# Designing a nanobody against a nickel superoxide dismutase maturation protease

Our target is the nickel-type superoxide dismutase maturation protease from the Terrabacteria group.

Here is its sequence: MRAEVDGHSMVPALQAGDRVVVVRGLAPRAGDVVAVPDPRRPSRLLVKRVRSVGADAGLELAGDNAQASTDSRAFGAVASSEVVGRVVWRYWPPHRRGPLARSSALVVR

And here is our starting nanobody, numbered sequentially along the chain: QVQLVESGGGLVQPGGSLRLSCAASGFTISNAIMGWYRQAPGKQRELVARFNPLGFTSYADSVKGRFTISGDNAKNTVYLQMNSLKPEDTAVYYCNALVPREDGSLSADEYWGQGTQVTVSS

Modelled complex:
Amino acid sequence: MRAEVDGHSMVPALQAGDRVVVVRGLAPRAGDVVAVPDPRRPSRLLVKRVRSVGADAGLELAGDNAQASTDSRAFGAVASSEVVGRVVWRYWPPHRRGPLARSSALVVR
Amino acid sequence: QVQLVESGGGLVQPGGSLRLSCAASGFTISNAIMGWYRQAPGKQRELVARFNPLGFTSYADSVKGRFTISGDNAKNTVYLQMNSLKPEDTAVYYCNALVPREDGSLSADEYWGQGTQVTVSS
Repeated sequence: MRAEVDGHSMVPALQAGDRVVVVRGLAPRAGDVVAVPDPRRPSRLLVKRVRSVGADAGLELAGDNAQASTDSRAFGAVASSEVVGRVVWRYWPPHRRGPLARSSALVVR
Repeated sequence: QVQLVESGGGLVQPGGSLRLSCAASGFTISNAIMGWYRQAPGKQRELVARFNPLGFTSYADSVKGRFTISGDNAKNTVYLQMNSLKPEDTAVYYCNALVPREDGSLSADEYWGQGTQVTVSS
């Protein structure tokens, strides 16, 4: 699945207007970026990073840009069954083409 | 045109079993998040079970260990196997699909079936 990023919750890893590949067949792990339905508006998909995976396979989600992100701090953990897919590749713009950082990049400004 | 058609509801005694089916058309279930919801009279619609393209499942606490959601990609059909049924399981059961759009947006379309009645009576 191809998608265009909106909003700023994943800055700097993803910028608004970035075009990405979302893969449906990959299990999410801590550090991965996932697309999930917004618990408040299921027709809207959120793109967030998996901060941790709980014992019940619940996903603690956070935006890389905490000030611009509504995430598990507001709506709690999200079940793995809610994952549409993993965001694995930015294919546009050309100068930022490549894989996404998987973890610890969350401490980089 | 997207359609979800539920079947398999009916009247059953406590402790009995039913299998609900949701036949999908207009999209491939392997591309969607599929779910079963239920609504009892006078109550809000509640999530019963969800199933994603990877086969991850989740269940409401009230049905864990008794209900199983599954999919058959070849038949484009989702099932809910309901065992050890209780009177409190009486409700209209709805199939739900969240289908990601293929237009490059971060959005999904939500579809509902018409529902199938499940009645568990002593």

All the structures and outcomes that follow are computed, and none is measured by experiment.

## 1. F56S/T57R

We begin in the nanobody's CDR2 with F56S/T57R, and the model predicts severely impaired binding. In the starting design, Phe56 lies against Ala27, Pro28, Ser80 and Ser81 of the target, while Thr57 only grazes that same Ser81. The mutant finds no convincing way to sit on the target. Serine may be too small and polar to cover this patch, though the new arginine could also be responsible. The starting design remains our incumbent, the best so far.

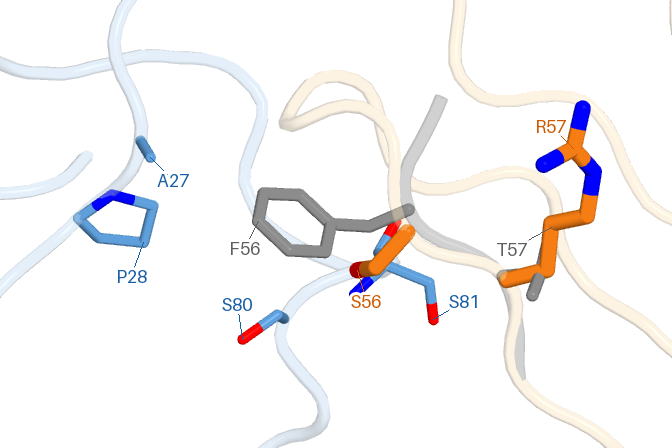
F56S/T57R laid onto the earlier pose near target Ala27, Pro28, Ser80 and Ser81, with old side chains gray, new ones orange and target residues blue. Throughout, dashed lines are the polar contacts of just the one model drawn; a bond that most other predictions lack is treated as absent in the text.

## 2. L106G/S107N/A108M

If we make L106G/S107N/A108M in CDR3, the incumbent is predicted to be the better binder by far. Its Leu106 nestles among the target's Ala3, Glu4, Leu45 and Val47. The backbones of Leu106 and Ala108 hydrogen-bond to target Leu45 and Ser43, respectively, with Ser107 hardly involved. The mutant cannot be placed reliably. Glycine removes a hydrophobic anchor and loosens the backbone, which plausibly undoes this pairing, but two other changes come with it.

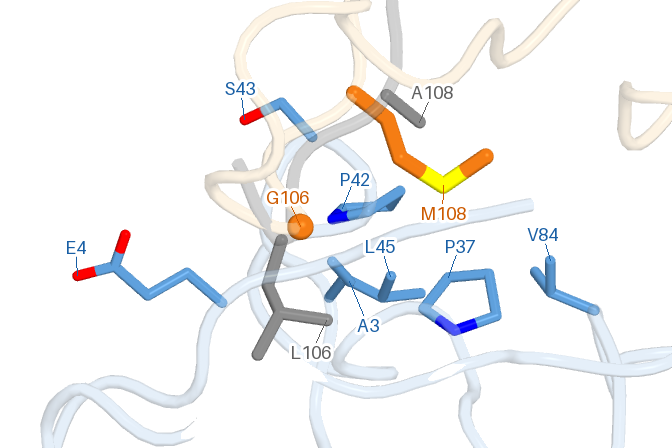
L106G and A108M, with target residues including Ala3, Glu4, Ser43 and Leu45.

## 3. N31D/P53F/L106G

Next comes N31D/P53F/L106G, and the computed verdict is strongly detrimental. In the incumbent, Asn31 of CDR1 rests on the target's Arg24, and Pro53 of CDR2 brushes the target's Val83. We have no trustworthy arrangement from which to read new contacts. Notice that L106G recurs with different companions. That adds to our suspicion that the leucine matters, without isolating it.

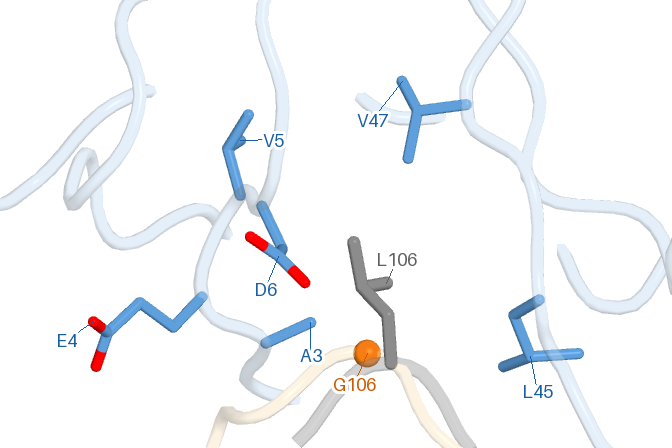
L106G beside target Ala3, Glu4, Leu45 and Val47.

## 4. P53N

With P53N in place, predicted binding rises. Where proline only skims the target's Val83, asparagine settles against the target's Arg24. There is a price: the binder's Ile33, Arg50 and Leu106 lose their packing against target Val84, Glu82 and Glu4, respectively. This is a single change, so we can give it the credit. A small polar amide probably suits the neighborhood of an arginine, and removing the proline ring may let CDR2 adjust. This mutant becomes the incumbent.

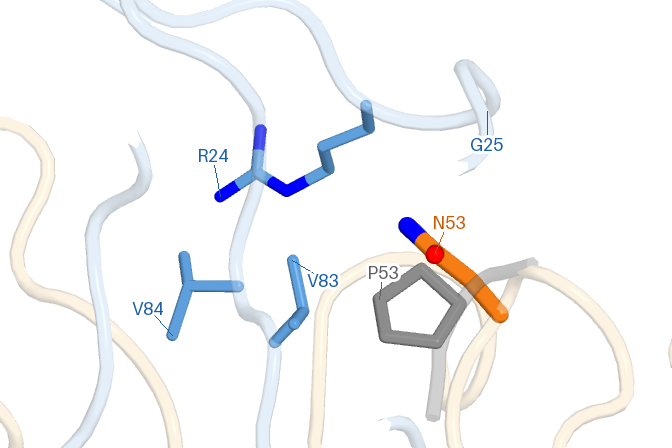
P53N with target Arg24, Gly25, Val83 and Val84.

## 5. F51H/F56L/S107T

According to the model, F51H/F56L/S107T moves binding neither clearly up nor down. Leu56 keeps the phenylalanine's contacts with target Ser80 and Ser81 but lets go of Ala27 and Pro28. His51 loses a faint touch on target Ser81, and Thr107 is as peripheral as the serine it replaces. Meanwhile, the binder's Arg50 regains its packing against target Glu82. So a smaller hydrophobic residue seems adequate at position 56, at least in this company. We keep the incumbent.

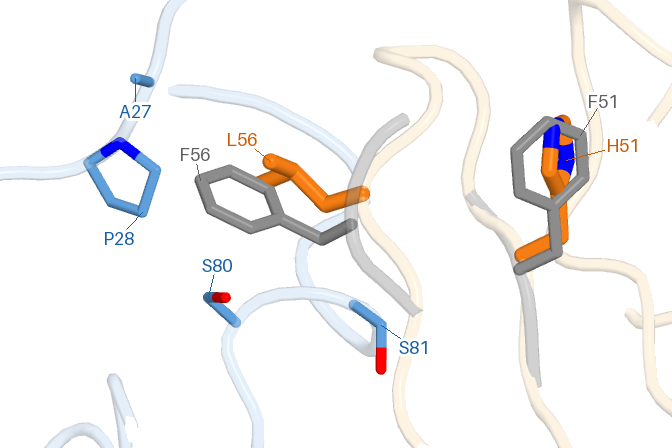
F56L and F51H with target Ala27, Pro28, Ser80 and Ser81.

## 6. E102W

The E102W mutant roughly keeps its predicted affinity. Glu102, in CDR3, forms a salt bridge with the target's Arg24, whereas tryptophan lies against the target's Met1, Val22 and Val84. The binder's Asn31 also gains a hydrogen bond to that arginine, and its Ile33 returns to target Val84. It looks like an even trade of a charge pair for mostly hydrophobic contact, and we do not carry it forward.

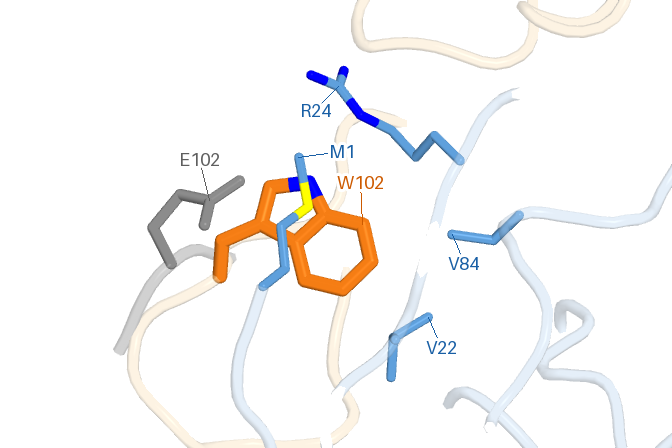
E102W among target Met1, Val22, Arg24 and Val84.

## 7. T57A/S107T

For T57A/S107T, the model returns improved binding. Both positions lie at the fringe of the interface: before and after, binder residue 57 just grazes target Ser81, and residue 107 just grazes target Ser43 and Leu45. These contacts do not explain the gain. The loops may subtly change their preferred shapes, but we cannot assign that to either change alone. Both join P53N in the new incumbent.

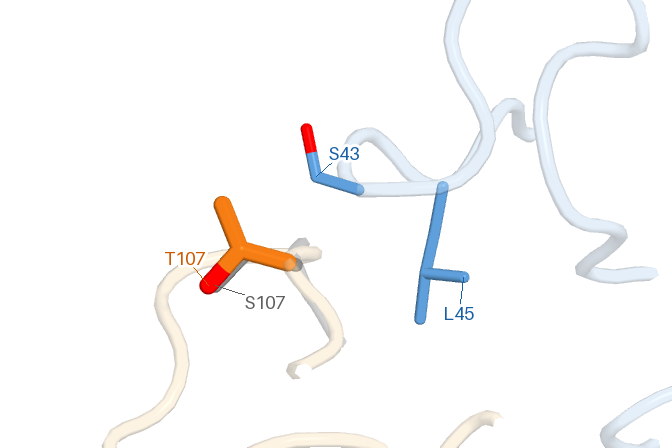
S107T next to target Ser43 and Leu45.

## 8. N53F/F56H/T107W

If N53F/F56H/T107W goes ahead, the incumbent is expected to bind far better than the mutant. By now, Asn53 both leans on the target's Arg24 and hydrogen-bonds to the backbone of its Val84, a bond that a phenylalanine side chain cannot make. Histidine puts a more polar ring where Phe56 meets target Pro28, and tryptophan adds considerable bulk at the fringe. Any of these could hurt, and without a dependable bound structure we cannot say which does.

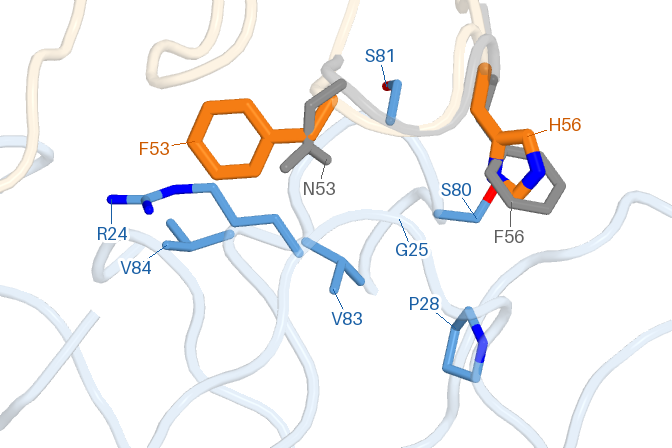
F56H and N53F with target residues including Arg24, Pro28, Ser81 and Val84.

## 9. E102W

Now E102W returns on the updated incumbent, and the computed verdict is inconsequential. Once more, the salt bridge to target Arg24 gives way to packing against target Met1, Val22 and Val84. The binder's Asn31 exchanges its packing on that arginine for a hydrogen bond, and Ile33 again reaches target Val84. Two very different chemistries apparently serve about equally well here. We stay with glutamate.

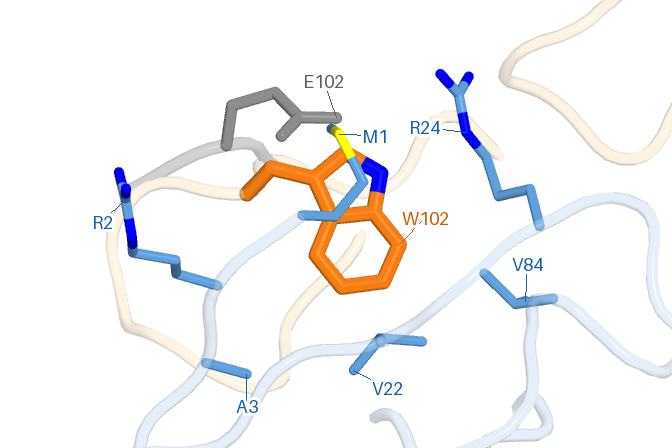
E102W with target residues including Met1, Val22, Arg24 and Val84.

## 10. N52L/R101K

With N52L/R101K in place, modelled binding falls sharply. Consider what Asn52 does in CDR2: it hydrogen-bonds to the target backbone at Ser80 and Val83 while resting against Ser81. Leucine is similar in size, but its side chain cannot form those bonds. The mutant has no well-defined binding mode. Since R101K keeps its charge at a position that scarcely reaches target Met1, N52L is the likelier cause.

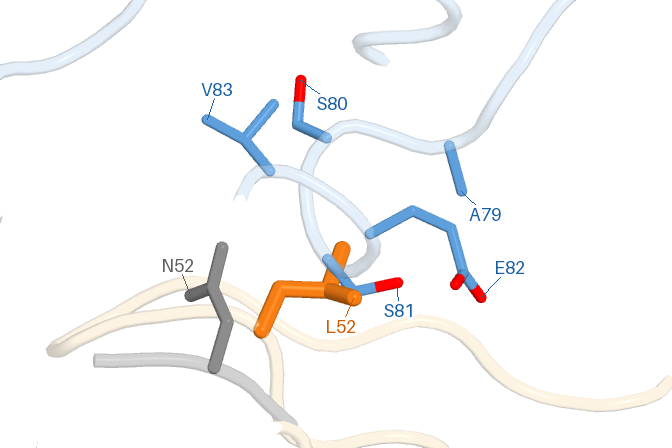
N52L laid onto the earlier pose, beside target Ala79 through Val83.

## 11. E102G/T107N

After E102G/T107N, the model has binding moving steeply downward, with no credible placement on the target. Glycine cannot form the salt bridge to target Arg24, but we have seen tryptophan give that up harmlessly. Perhaps the difference is that glycine offers no packing in return and makes CDR3 floppier. The asparagine at binder position 107, which previously skims target Ser43 and Leu45, may contribute too.

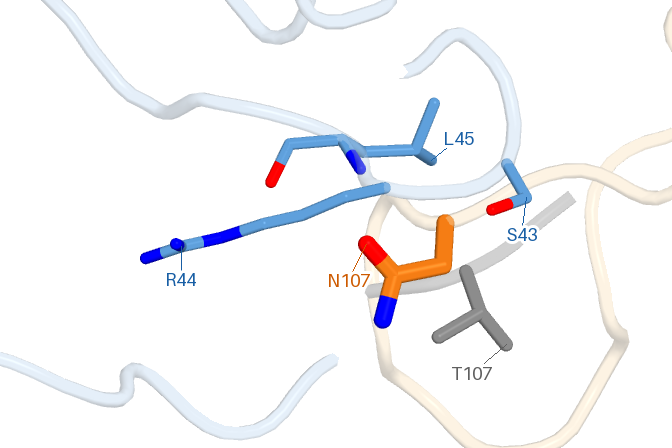
T107N laid onto the earlier pose, near target Ser43, Arg44 and Leu45.

## 12. N31Y/I33V

The N31Y/I33V mutant loses a great deal of predicted affinity. Both changes are in CDR1, where Asn31 meets target Arg24 and Ile33 fits against target Pro37 and Glu82. Tyrosine might crowd the arginine, and the shorter valine might leave a gap. Those are only inferences, because the model cannot settle on a structure for this complex.

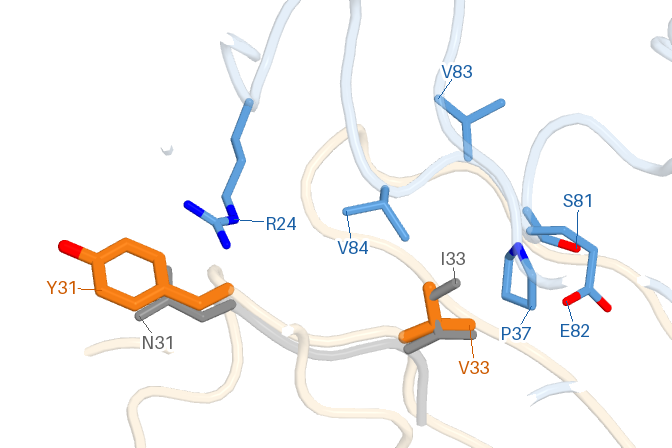
I33V and N31Y with target residues including Arg24, Pro37 and Glu82.

## 13. N52L/G104A

The model's answer for N52L/G104A is greatly impaired binding, with the mutant's position left uncertain. We again remove the amide that bonds to the backbone of target Ser80 and Val83. In CDR3, Gly104 makes a backbone hydrogen bond with target Glu4, and alanine may disfavor the shape that requires. Both mutants carrying N52L fare badly, which points to Asn52, although neither tests it alone.

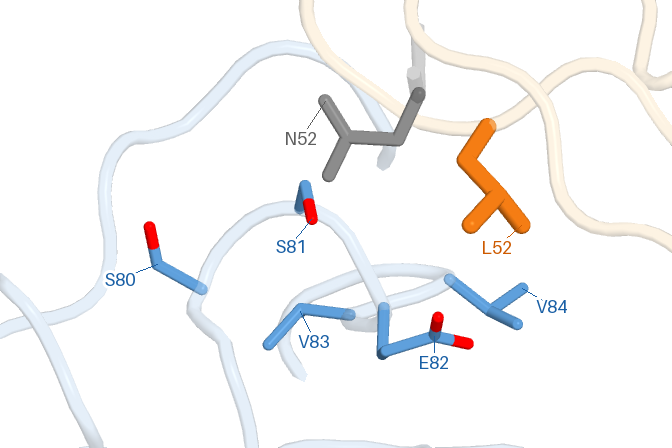
N52L alongside target Ser80 through Val84.

## 14. F51T/S58N/E110L

If we make F51T/S58N/E110L, the incumbent is predicted to be outperformed. In CDR3, Glu110 has no lasting contact with the target, whereas leucine reaches the target's Pro42. In CDR2, Ser58 hydrogen-bonds to target Ser81, whereas asparagine rests against target Ala79. Binder position 51 stays marginal either way. Leucine on a proline ring is a natural hydrophobic match and an appealing explanation, but the changes arrive together. We carry all three forward.

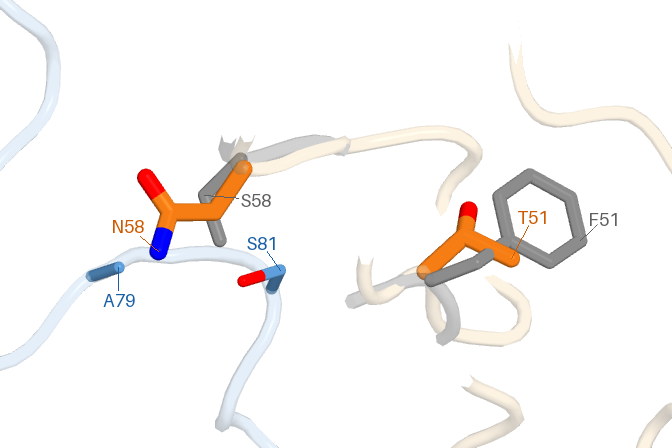
S58N and F51T with target Ala79 and Ser81.

## 15. S30Q/E102Y

We turn to S30Q/E102Y, which the model judges highly detrimental. In the incumbent, Ser30 of CDR1 lightly touches target Arg24, the salt-bridge partner of Glu102. You might expect tyrosine to stand in at position 102 as tryptophan does, yet no reliable complex emerges. The contacts do not tell us why. The different ring, the glutamine or the updated background could each matter.

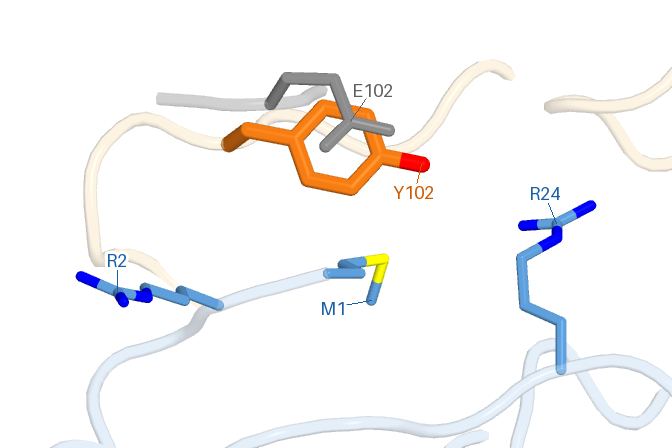
E102Y near target Met1, Arg2 and Arg24.

## 16. R50G/P100Y

With R50G/P100Y, predicted binding drops a long way, and the mutant cannot be positioned with confidence. Arg50, in CDR2, forms a salt bridge with target Glu82, which glycine cannot replace. Pro100, in CDR3, sits against target Val84, and tyrosine both adds bulk there and removes a backbone restraint. Either change could plausibly account for the loss.

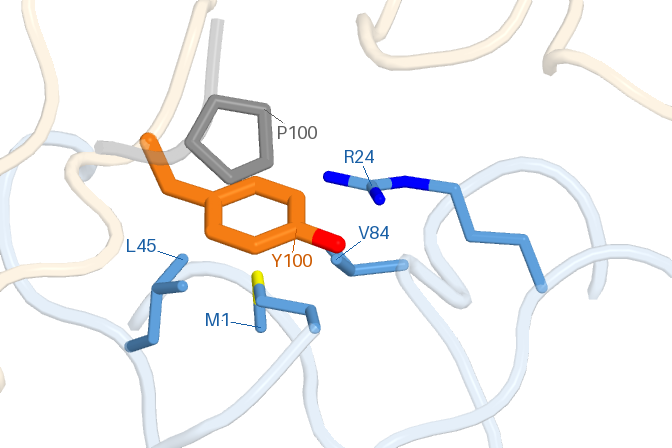
P100Y laid onto the earlier pose, among target Met1, Arg24, Leu45 and Val84.

## 17. A57T/P100F/T107G

According to the model, A57T/P100F/T107G sends binding far downward, leaving no clear bound arrangement. A57T restores a residue that earlier incumbents tolerate, so it is the weakest suspect. Once again an aromatic ring replaces the compact Pro100 against target Val84, and it may not fit. Glycine at binder position 107 could also slacken the stretch that runs beside target Ser43, Arg44 and Leu45. The incumbent stands.

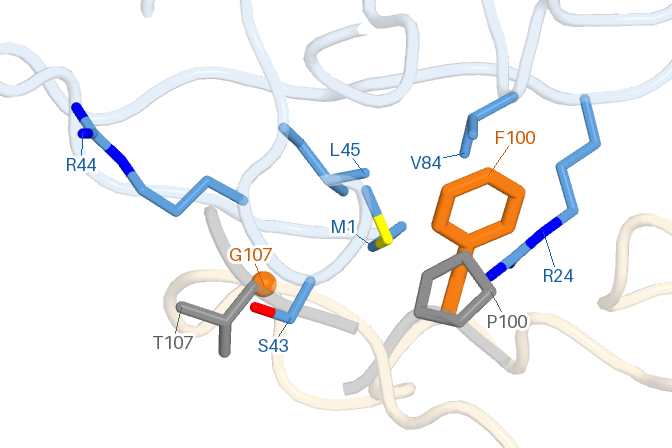
P100F and T107G laid onto the earlier pose, with target residues including Ser43, Leu45 and Val84.

## What this target wants from a binder

Our best design is mutant 14, which carries F51T/P53N/T57A/S58N/S107T/E110L and is predicted to bind far better than the starting nanobody, with a confidently modelled interface.

Here is its sequence: QVQLVESGGGLVQPGGSLRLSCAASGFTISNAIMGWYRQAPGKQRELVARTNNLGFANYADSVKGRFTISGDNAKNTVYLQMNSLKPEDTAVYYCNALVPREDGSLTADLYWGQGTQVTVSS

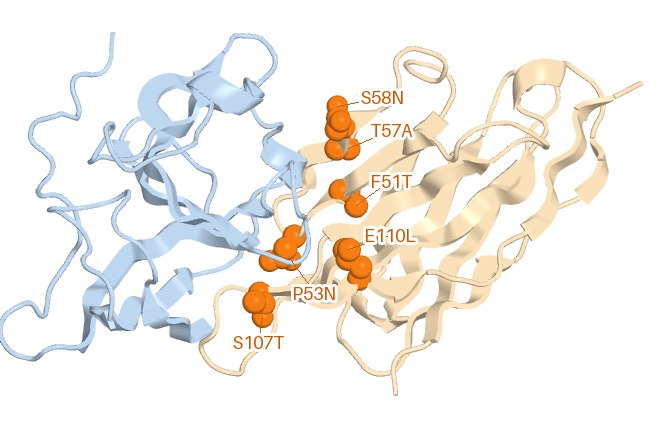
The whole final complex, with the target pale blue, the binder pale orange and the side chains that differ from the start as orange spheres.

So what do the predictions favor? Along the target's stretch from Ala79 to Val83, they favor polar partners in CDR2: Arg50 for the salt bridge to target Glu82, and Asn52 for hydrogen bonds to the target backbone. Beside them, the binder's hydrophobic Leu54 and Phe56 cover the target loop from Gly25 to Pro28, and leucine appears acceptable at 56. In CDR1, Asn31 meets target Arg24, and Ile33 supplies nonpolar bulk against target Pro37. Asparagine is preferred to proline at binder position 53, the only gain traced to a single change, although its direct contacts are not evident in the final complex.

In CDR3, they favor nonpolar packing: Leu106 against target Ala3, Leu45 and Val47, Leu98 and Leu110 around target Pro42, and Pro100 on target Val84. Backbone hydrogen bonds from Gly104, Leu106 and Ala108 tie this loop to the target. Binder position 102 accepts either glutamate for target Arg24 or tryptophan for the hydrophobic patch nearby.

What to avoid is less certain, because every large loss involves several changes. Still, the predictions steer us away from glycine at binder positions 50, 102, 106 and 107, aromatic rings at 53 and 100, leucine at 52, and polar replacements at 56.